Fitting a nanobody to a strand of a Microthrix toxin

The site on this toxin from Candidatus Microthrix parvicella posed a problem of mixed chemistry. Hydrophobic side chains sat among acids, lysines and exposed backbone groups along a strand and its flanks, so a binder had to cover greasy patches while still satisfying their polar neighbours. All structures and binding outcomes here were predicted, with no affinity measurements behind them.

Target sequence: MTGPRYELVPAALRHHIDIDDTLHAIDKALSEFHLDAEPPRRPHDRVLVIGPDRSGLLLEVVHIPTDTAYRVIHSMRLRPGTRAKYL

Starting nanobody (VHH): QVQLVESGGGVVQAGGSLRLSCAASGSNVRINGMAWYRQAPGNVRRLVAAIFIFTGRINYEDSVRGRFTISRDNAENTVSLQMNSLKPEDTAIYYCNVNYRREGSDEPYDSWGQGTQVTVSS

A model of the two together, with the target as the first chain:
């Protein structure tokens, strides 16, 4: 049996984070935060992940879980503001 | 606020097992995650294992993967750490951690247990 798959949308590639580093951060997450949906602009619940890339640098990653896959919508180096709020 | 009650530490010989337990209580809170950290003398506190509530994902430090099992009882908001095949290198103070937010807020908070000593003798 297989686990859920990950799908990266174009927005998740905006900050040029390698897909394997993004997946590493999700797999090795230090923290996850449930972000409630905020319709109409954000109609789906999201998960914010803070975790390391393969070299140990922290990323912030946001995904939308679905029944069959996790849709990654954001991946970038952890910003100081995000660090201050969530860590 | 979330209040934590820890139990289960002690002294055991190498190769032995211990089970740590931590019960979390609080009203009007949403728990984001439950975890165990450890701190050996002269070192920083480091993550051992975590359960993330919304996704159900579990993460282990590489040195304990396959030997330790984190589990959660949803009905009691209790997190446990089953520690098998213990080594002297596992000797540390173990801390329960609960990350949460209040209902209606996105502001995260951490609660920490007071810590319990685990000592693995050779």

Numbering is sequential along each chain, not an antibody scheme. In the starting model, the binder's CDR2 lay against the target's L30 to H34 strand, CDR1 reached target H34 and D36, and CDR3 met target F33 and the helical K85 and Y86. In each round a script mutated the incumbent, meaning the best binder so far.

Round 1 tried N99G in CDR3, where the asparagine had rested against target F33. Predicted binding was sharply reduced, and the model found no reliable placement for the binder. Glycine probably removed useful bulk or made the base of the loop too flexible.

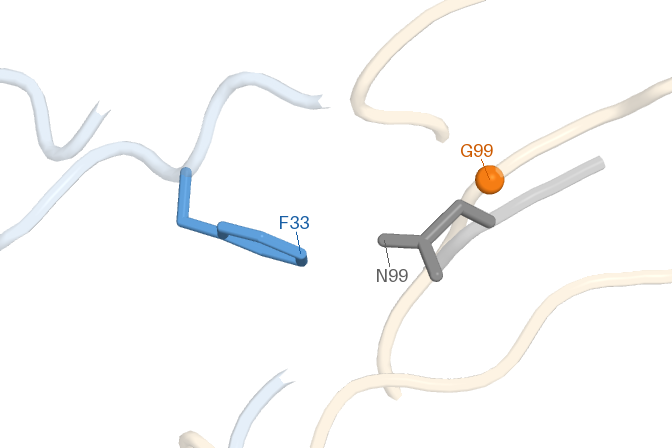
N99G beside target F33, with the old side chain in gray, the new in orange and target residues in blue. These views use one predicted model apiece and draw its polar contacts as dashes; only those that persist from model to model count as bonds in the text.

Round 2 made R30L+T55N. In CDR1, R30 had hydrogen-bonded to target H34 and formed a salt bridge with D36; in CDR2, T55 had hydrogen-bonded to target E32 and touched V47. The pair came out far behind in the prediction, with no convincing complex. Leucine cannot pair with an acid, though either mutation could have been responsible.

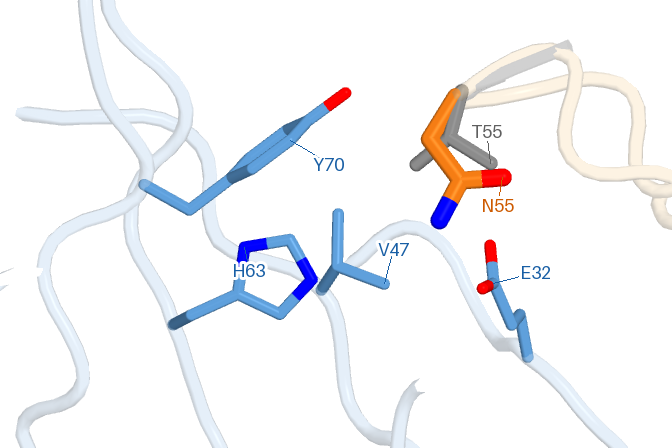
T55N overlaid on the incumbent's pose, near target E32, V47, H63 and Y70.

Round 3 changed CDR2 with F54H+N59V. F54 had lain against target H34, D45, V47 and P65, while N59 had hydrogen-bonded to the backbone of target K28 and A29. By the model, this variant was much less likely to bind, and its position was uncertain. Histidine may have covered the patch poorly, and valine's side chain cannot form hydrogen bonds.

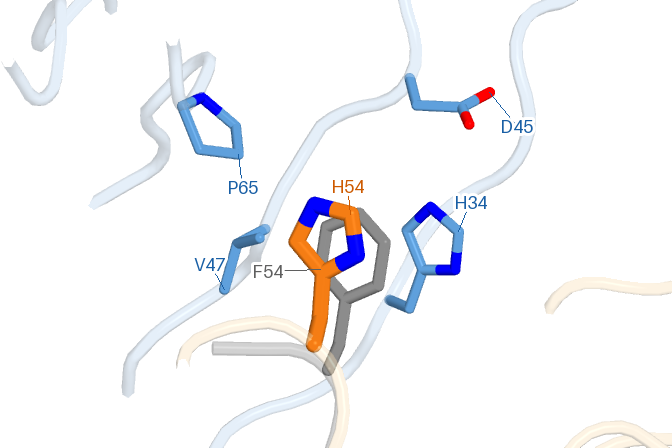
F54H among target H34, D45, V47 and P65.

Round 4 tried F54Y+N59Y, replacing the same ring and the same backbone-binding amide. Predicted binding improved, and this became the incumbent. Y54 retained target H34, V47 and P65 but not D45, Y59 traded the backbone bonds for packing against target L30, and binder F52 lost touch with target A29. Aromatic cover for the leucine was a plausible gain, although neither tyrosine was tested alone.

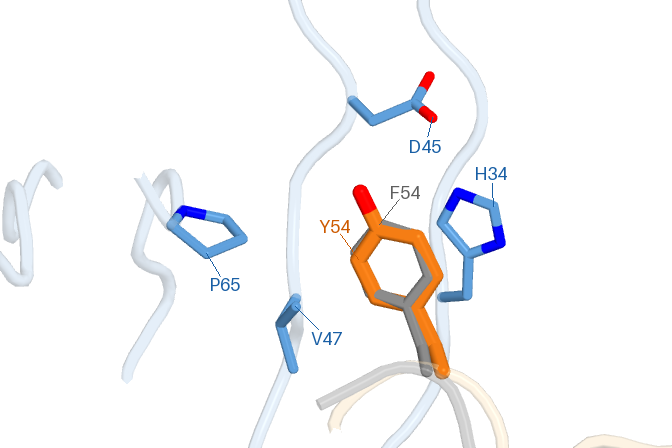
F54Y among target H34, D45, V47 and P65.

Round 5, Y54F+Y59N+D106G, reverted the tyrosines lying on target V47 and L30 and removed a CDR3 salt bridge to target K85. The variant was predicted to bind more weakly. F54 regained target D45 and N59 its backbone bonds, while G106 only grazed target K85. The reversions could have explained this, leaving the effect of D106G unclear.

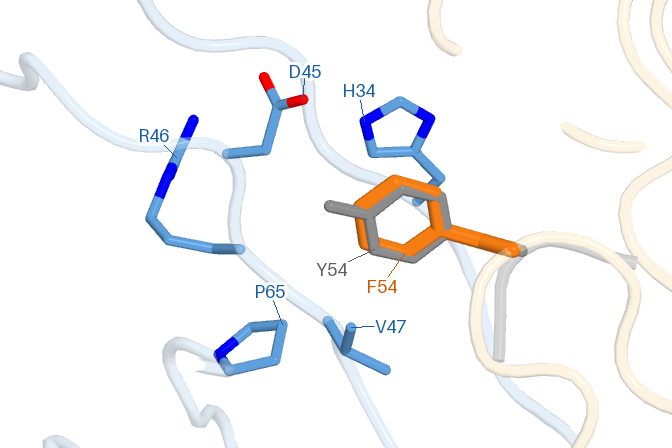
Y54F with target H34, D45, R46, V47 and P65.

In round 6, R30Y+T55I replaced the arginine that held target H34 and D36 and the threonine on target E32 and V47. Predicted binding fell steeply, and no dependable pose emerged. As in round 2, two target acids stood to lose their partners at once, a likely cost.

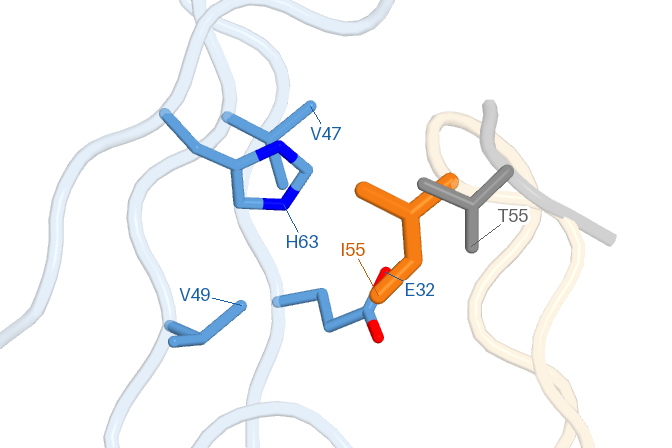
T55I superimposed on the incumbent's pose, near target E32, V47, V49 and H63.

Round 7 combined N32W+Y54I+Y59M. Binder N32 in CDR1 had only brushed target E32, F33 and H34, while the tyrosines had covered the target's V47 patch and L30. This came out far behind, and the model could not settle on a complex. Tryptophan may have crowded the strand, or the aliphatic replacements may have fitted worse than flat rings.

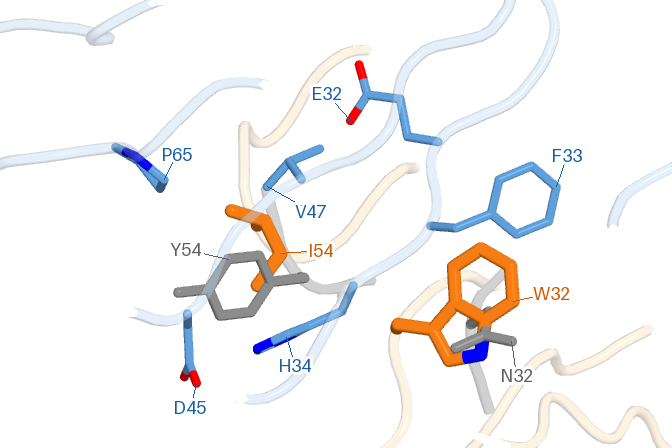
Y54I+N32W with target E32, F33, H34, V47 and P65.

Round 8 introduced F52L+P108S. F52 in CDR2 had spanned target L30, S31 and E32, and P108 in CDR3 had nestled against target F33, K85 and Y86. The model rated binding much less likely and gave no trustworthy geometry. Both mutations reduced nonpolar surface, which probably loosened the packing.

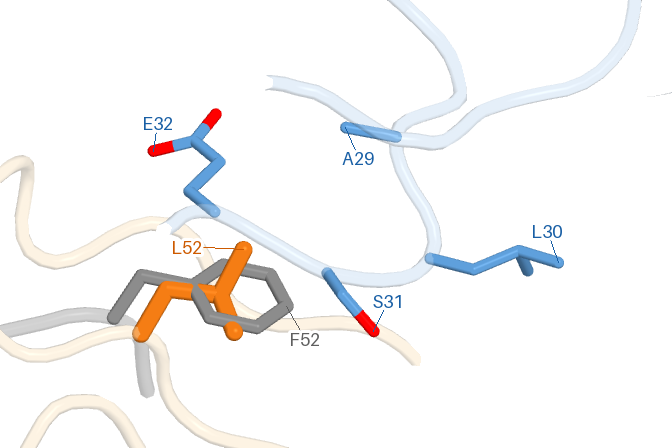
F52L along target A29, L30, S31 and E32.

Round 9 was R57I+R101G+D106L. These binder residues had formed salt bridges with target E32, D36 and K85, respectively, and the arginines had also bonded to the target backbone at I26 and H34. Predicted binding was greatly reduced, with no clear docking. Losing so much charge pairing was the likely cause.

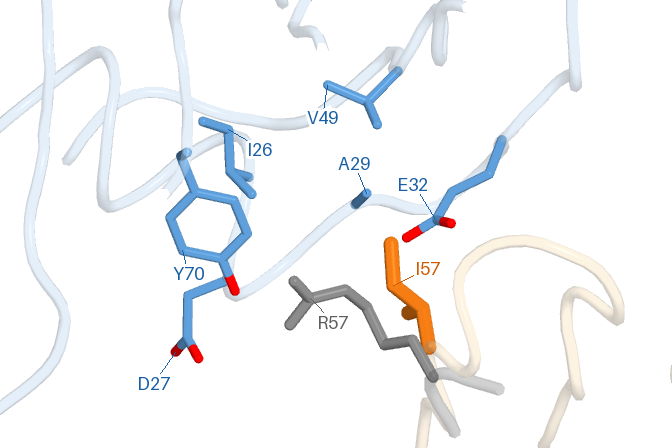
R57I laid onto the incumbent's pose, near target I26, D27, E32 and Y70.

Round 10 applied T55P+R57T+D106S, changing two partners of target E32 and one of target K85. The result trailed far behind in the prediction and could not be placed reliably. Threonine lacks arginine's reach and charge, and proline may also have distorted CDR2.

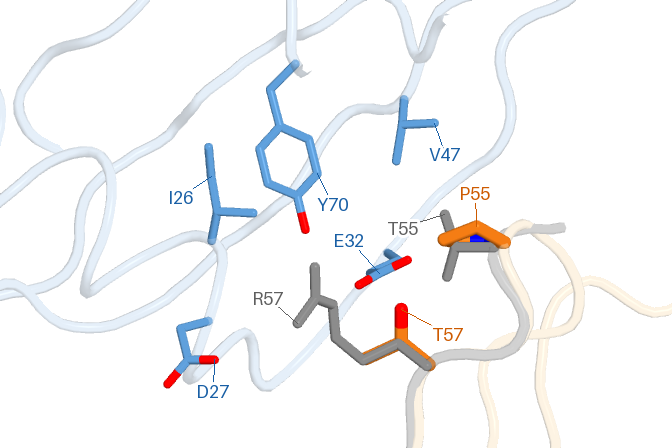
R57T+T55P overlaid on the incumbent's pose, with target I26, D27, E32, V47 and Y70.

Round 11 altered CDR3 with R101S+P108E. R101 had held the target's H34 backbone and D36, and P108 had sat against target F33, K85 and Y86. Much weaker binding was predicted, without a well-defined complex. Serine could not keep the salt bridge, and glutamate probably suited the aromatic patch poorly.

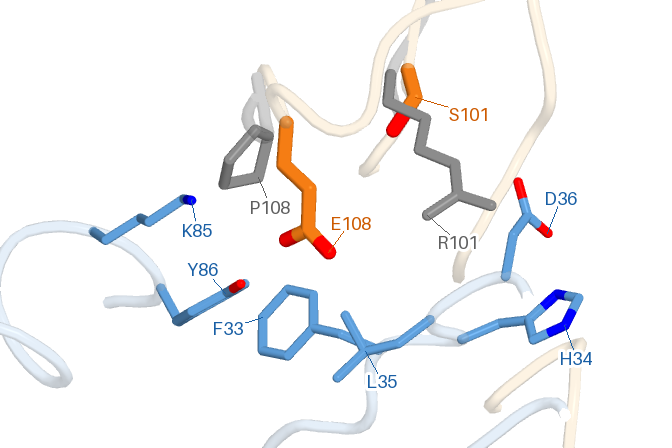
P108E+R101S on the incumbent's pose, with target F33, H34, D36, K85 and Y86.

Round 12 tested Y54S+P108A, at the ring on target H34, V47 and P65 and the proline on target F33, K85 and Y86. By the model, binding became far less likely, with no credible arrangement. The smaller side chains presumably left these patches underfilled.

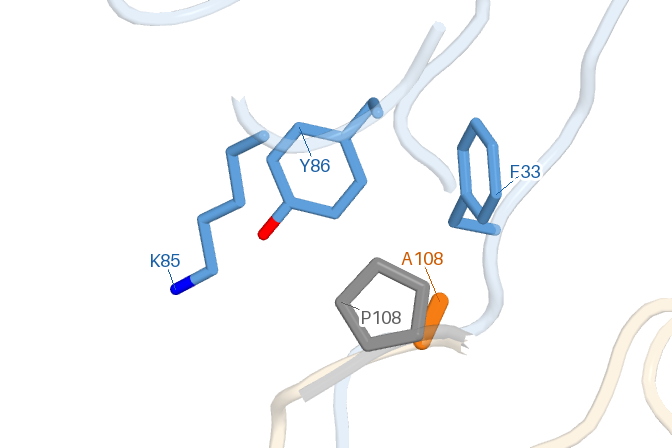
P108A superimposed on the incumbent's pose, beside target F33, K85 and Y86.

Round 13, F52M+Y54L+Y59L, exchanged the CDR2 rings that had covered much of the target strand along with V47 and P65. Predicted binding dropped heavily, and the pose was unresolved. All the replacements were hydrophobic, suggesting that ring shape or size mattered somewhere in this group.

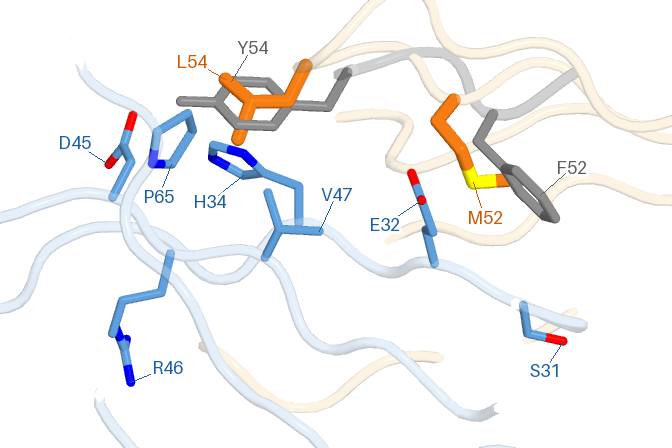
F52M+Y54L with target S31, E32, H34, V47 and P65.

Round 14 made Y54L+D106S, replacing the ring beside target H34 and V47 and the acid paired with target K85. It came out far behind in the prediction, with no interface reliable enough to read. Loss of the ring was a reasonable suspect, but the aspartate could have contributed.

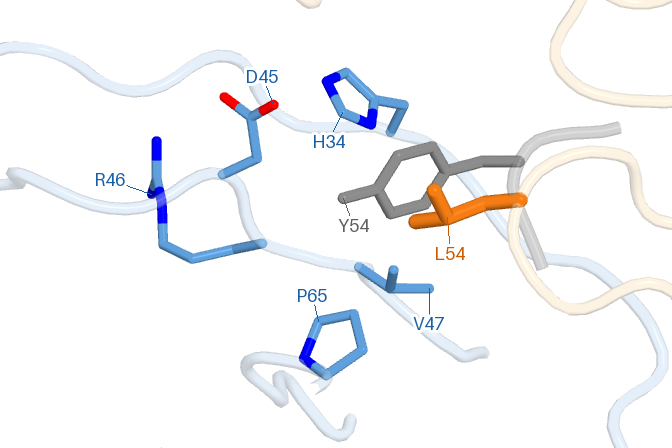
Y54L among target H34, D45, R46, V47 and P65.

Round 15 tried R101Q alone, at the arginine linking to the target's H34 backbone and D36. Predicted binding was reduced. Q101 lost both interactions and merely skimmed target H34, against which binder R30 now packed. This isolated a contribution from R101, probably through its length and positive charge.

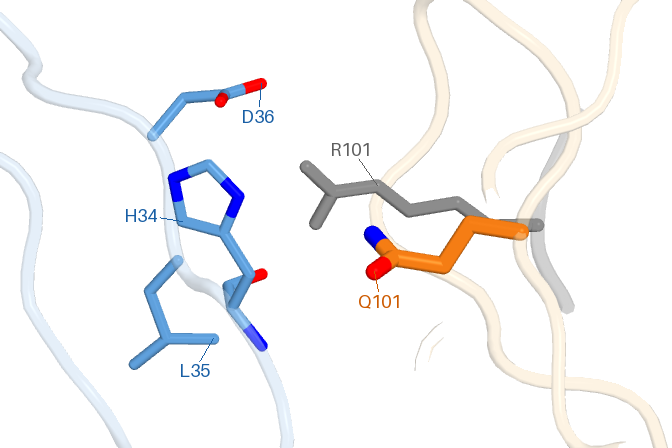
R101Q beside target H34, L35 and D36.

Round 16 tried N99K, where the incumbent's asparagine had only slight contact with target F33. The variant was predicted to bind more tightly and became the incumbent. K99 lightly touched target Y86 and L87, and R101 gained a hydrogen bond to target H34. Binder D106 left target K85 for L35 and the D36 backbone, while binder R65 was no longer close to the like-charged target K28. Since the lysine touched so little, it may have helped by repositioning CDR3, support that glycine could not have given.

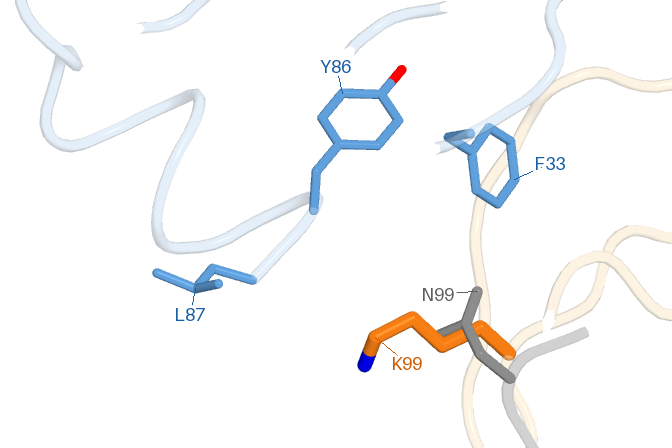
N99K near target F33, Y86 and L87.

Round 17 made S105G+E107Q+Y109Q in CDR3. E107 had formed a salt bridge with target K85, and the other two had no lasting contact with the target. This came out ahead in the prediction and was carried forward. Q107 scarcely reached target K85, and G105 and Q109 still made no consistent contact. Binder D106 moved off target L35 and D36, giving up contacts but also an acid-to-acid approach, while binder R65 returned near target K28. These contacts did not clearly explain the gain.

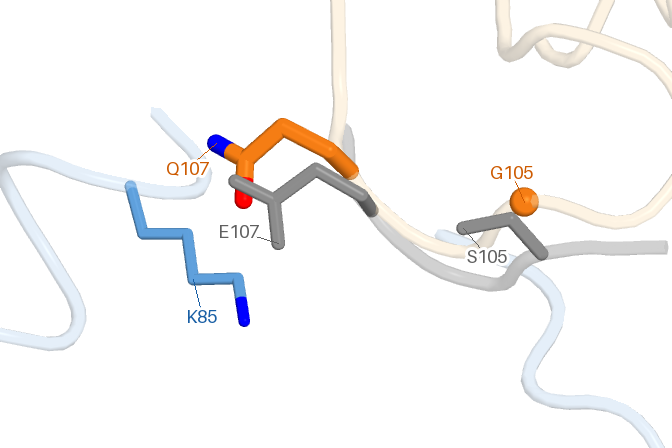
E107Q+S105G with target K85.

Round 18 tested T55S+P108M. T55 had hydrogen-bonded to target E32 and packed against it and V47, while P108 had touched target F33, K85 and Y86. Binding was predicted to be much weaker. S55 kept the bond to target E32 and added a backbone bond to target Y70, but lost its packing. M108 retained only target F33, and R101 lost its salt bridge to target D36. Those losses apparently outweighed new contacts from Y54 to target D45 and P65.

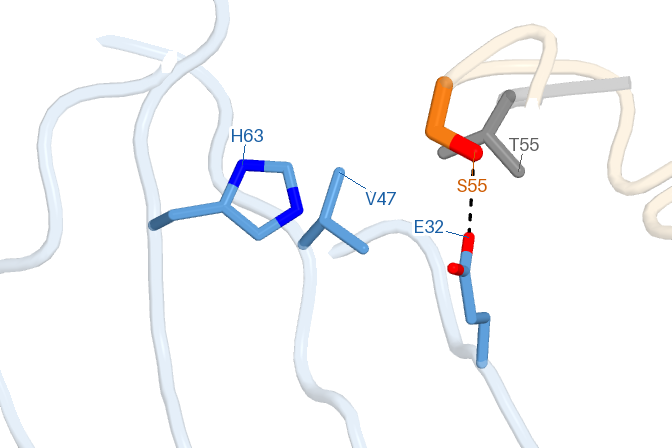
T55S near target E32, V47 and H63.

The best design overall came from round 17. It carried F54Y+N59Y+N99K+S105G+E107Q+Y109Q and finished far ahead of the start in the prediction, with a confidently modelled interface.

Final sequence: QVQLVESGGGVVQAGGSLRLSCAASGSNVRINGMAWYRQAPGNVRRLVAAIFIYTGRIYYEDSVRGRFTISRDNAENTVSLQMNSLKPEDTAIYYCNVKYRREGGDQPQDSWGQGTQVTVSS

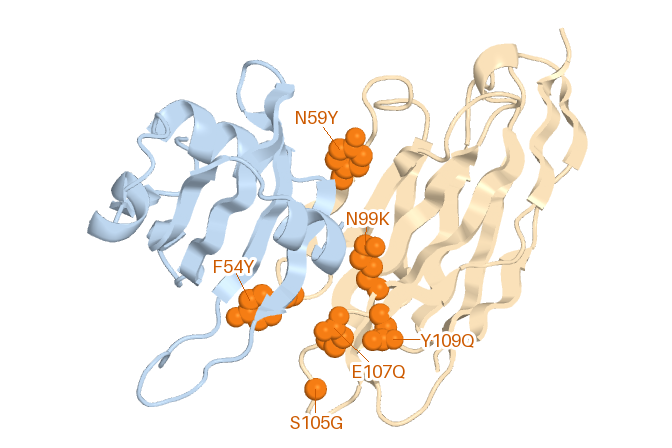
The final complex, with the target in pale blue, the binder in pale orange and side chains that differ from the start as orange spheres.

The predictions favored aromatic cover from CDR2: binder F52 along target L30 to E32, Y54 on target H34 and V47, and Y59 joining framework L47 on target L30. Around those rings they favored matched polar partners, with binder T55 and R57 on target E32, and binder R30 and R101 on target H34 and D36. In CDR3 they preferred compact P108 against target F33, K85 and Y86, and lysine at binder position 99. Only positions 99 and 101 were tested singly, so the other preferences rested on combined mutations and modelled contacts.

A salt bridge to target K85 appeared dispensable, since the best design had none. The changes to avoid, by the model, were glycine at binder position 99 and those that stripped the CDR2 rings, replaced the CDR3 proline or took the arginines away from target E32 and D36.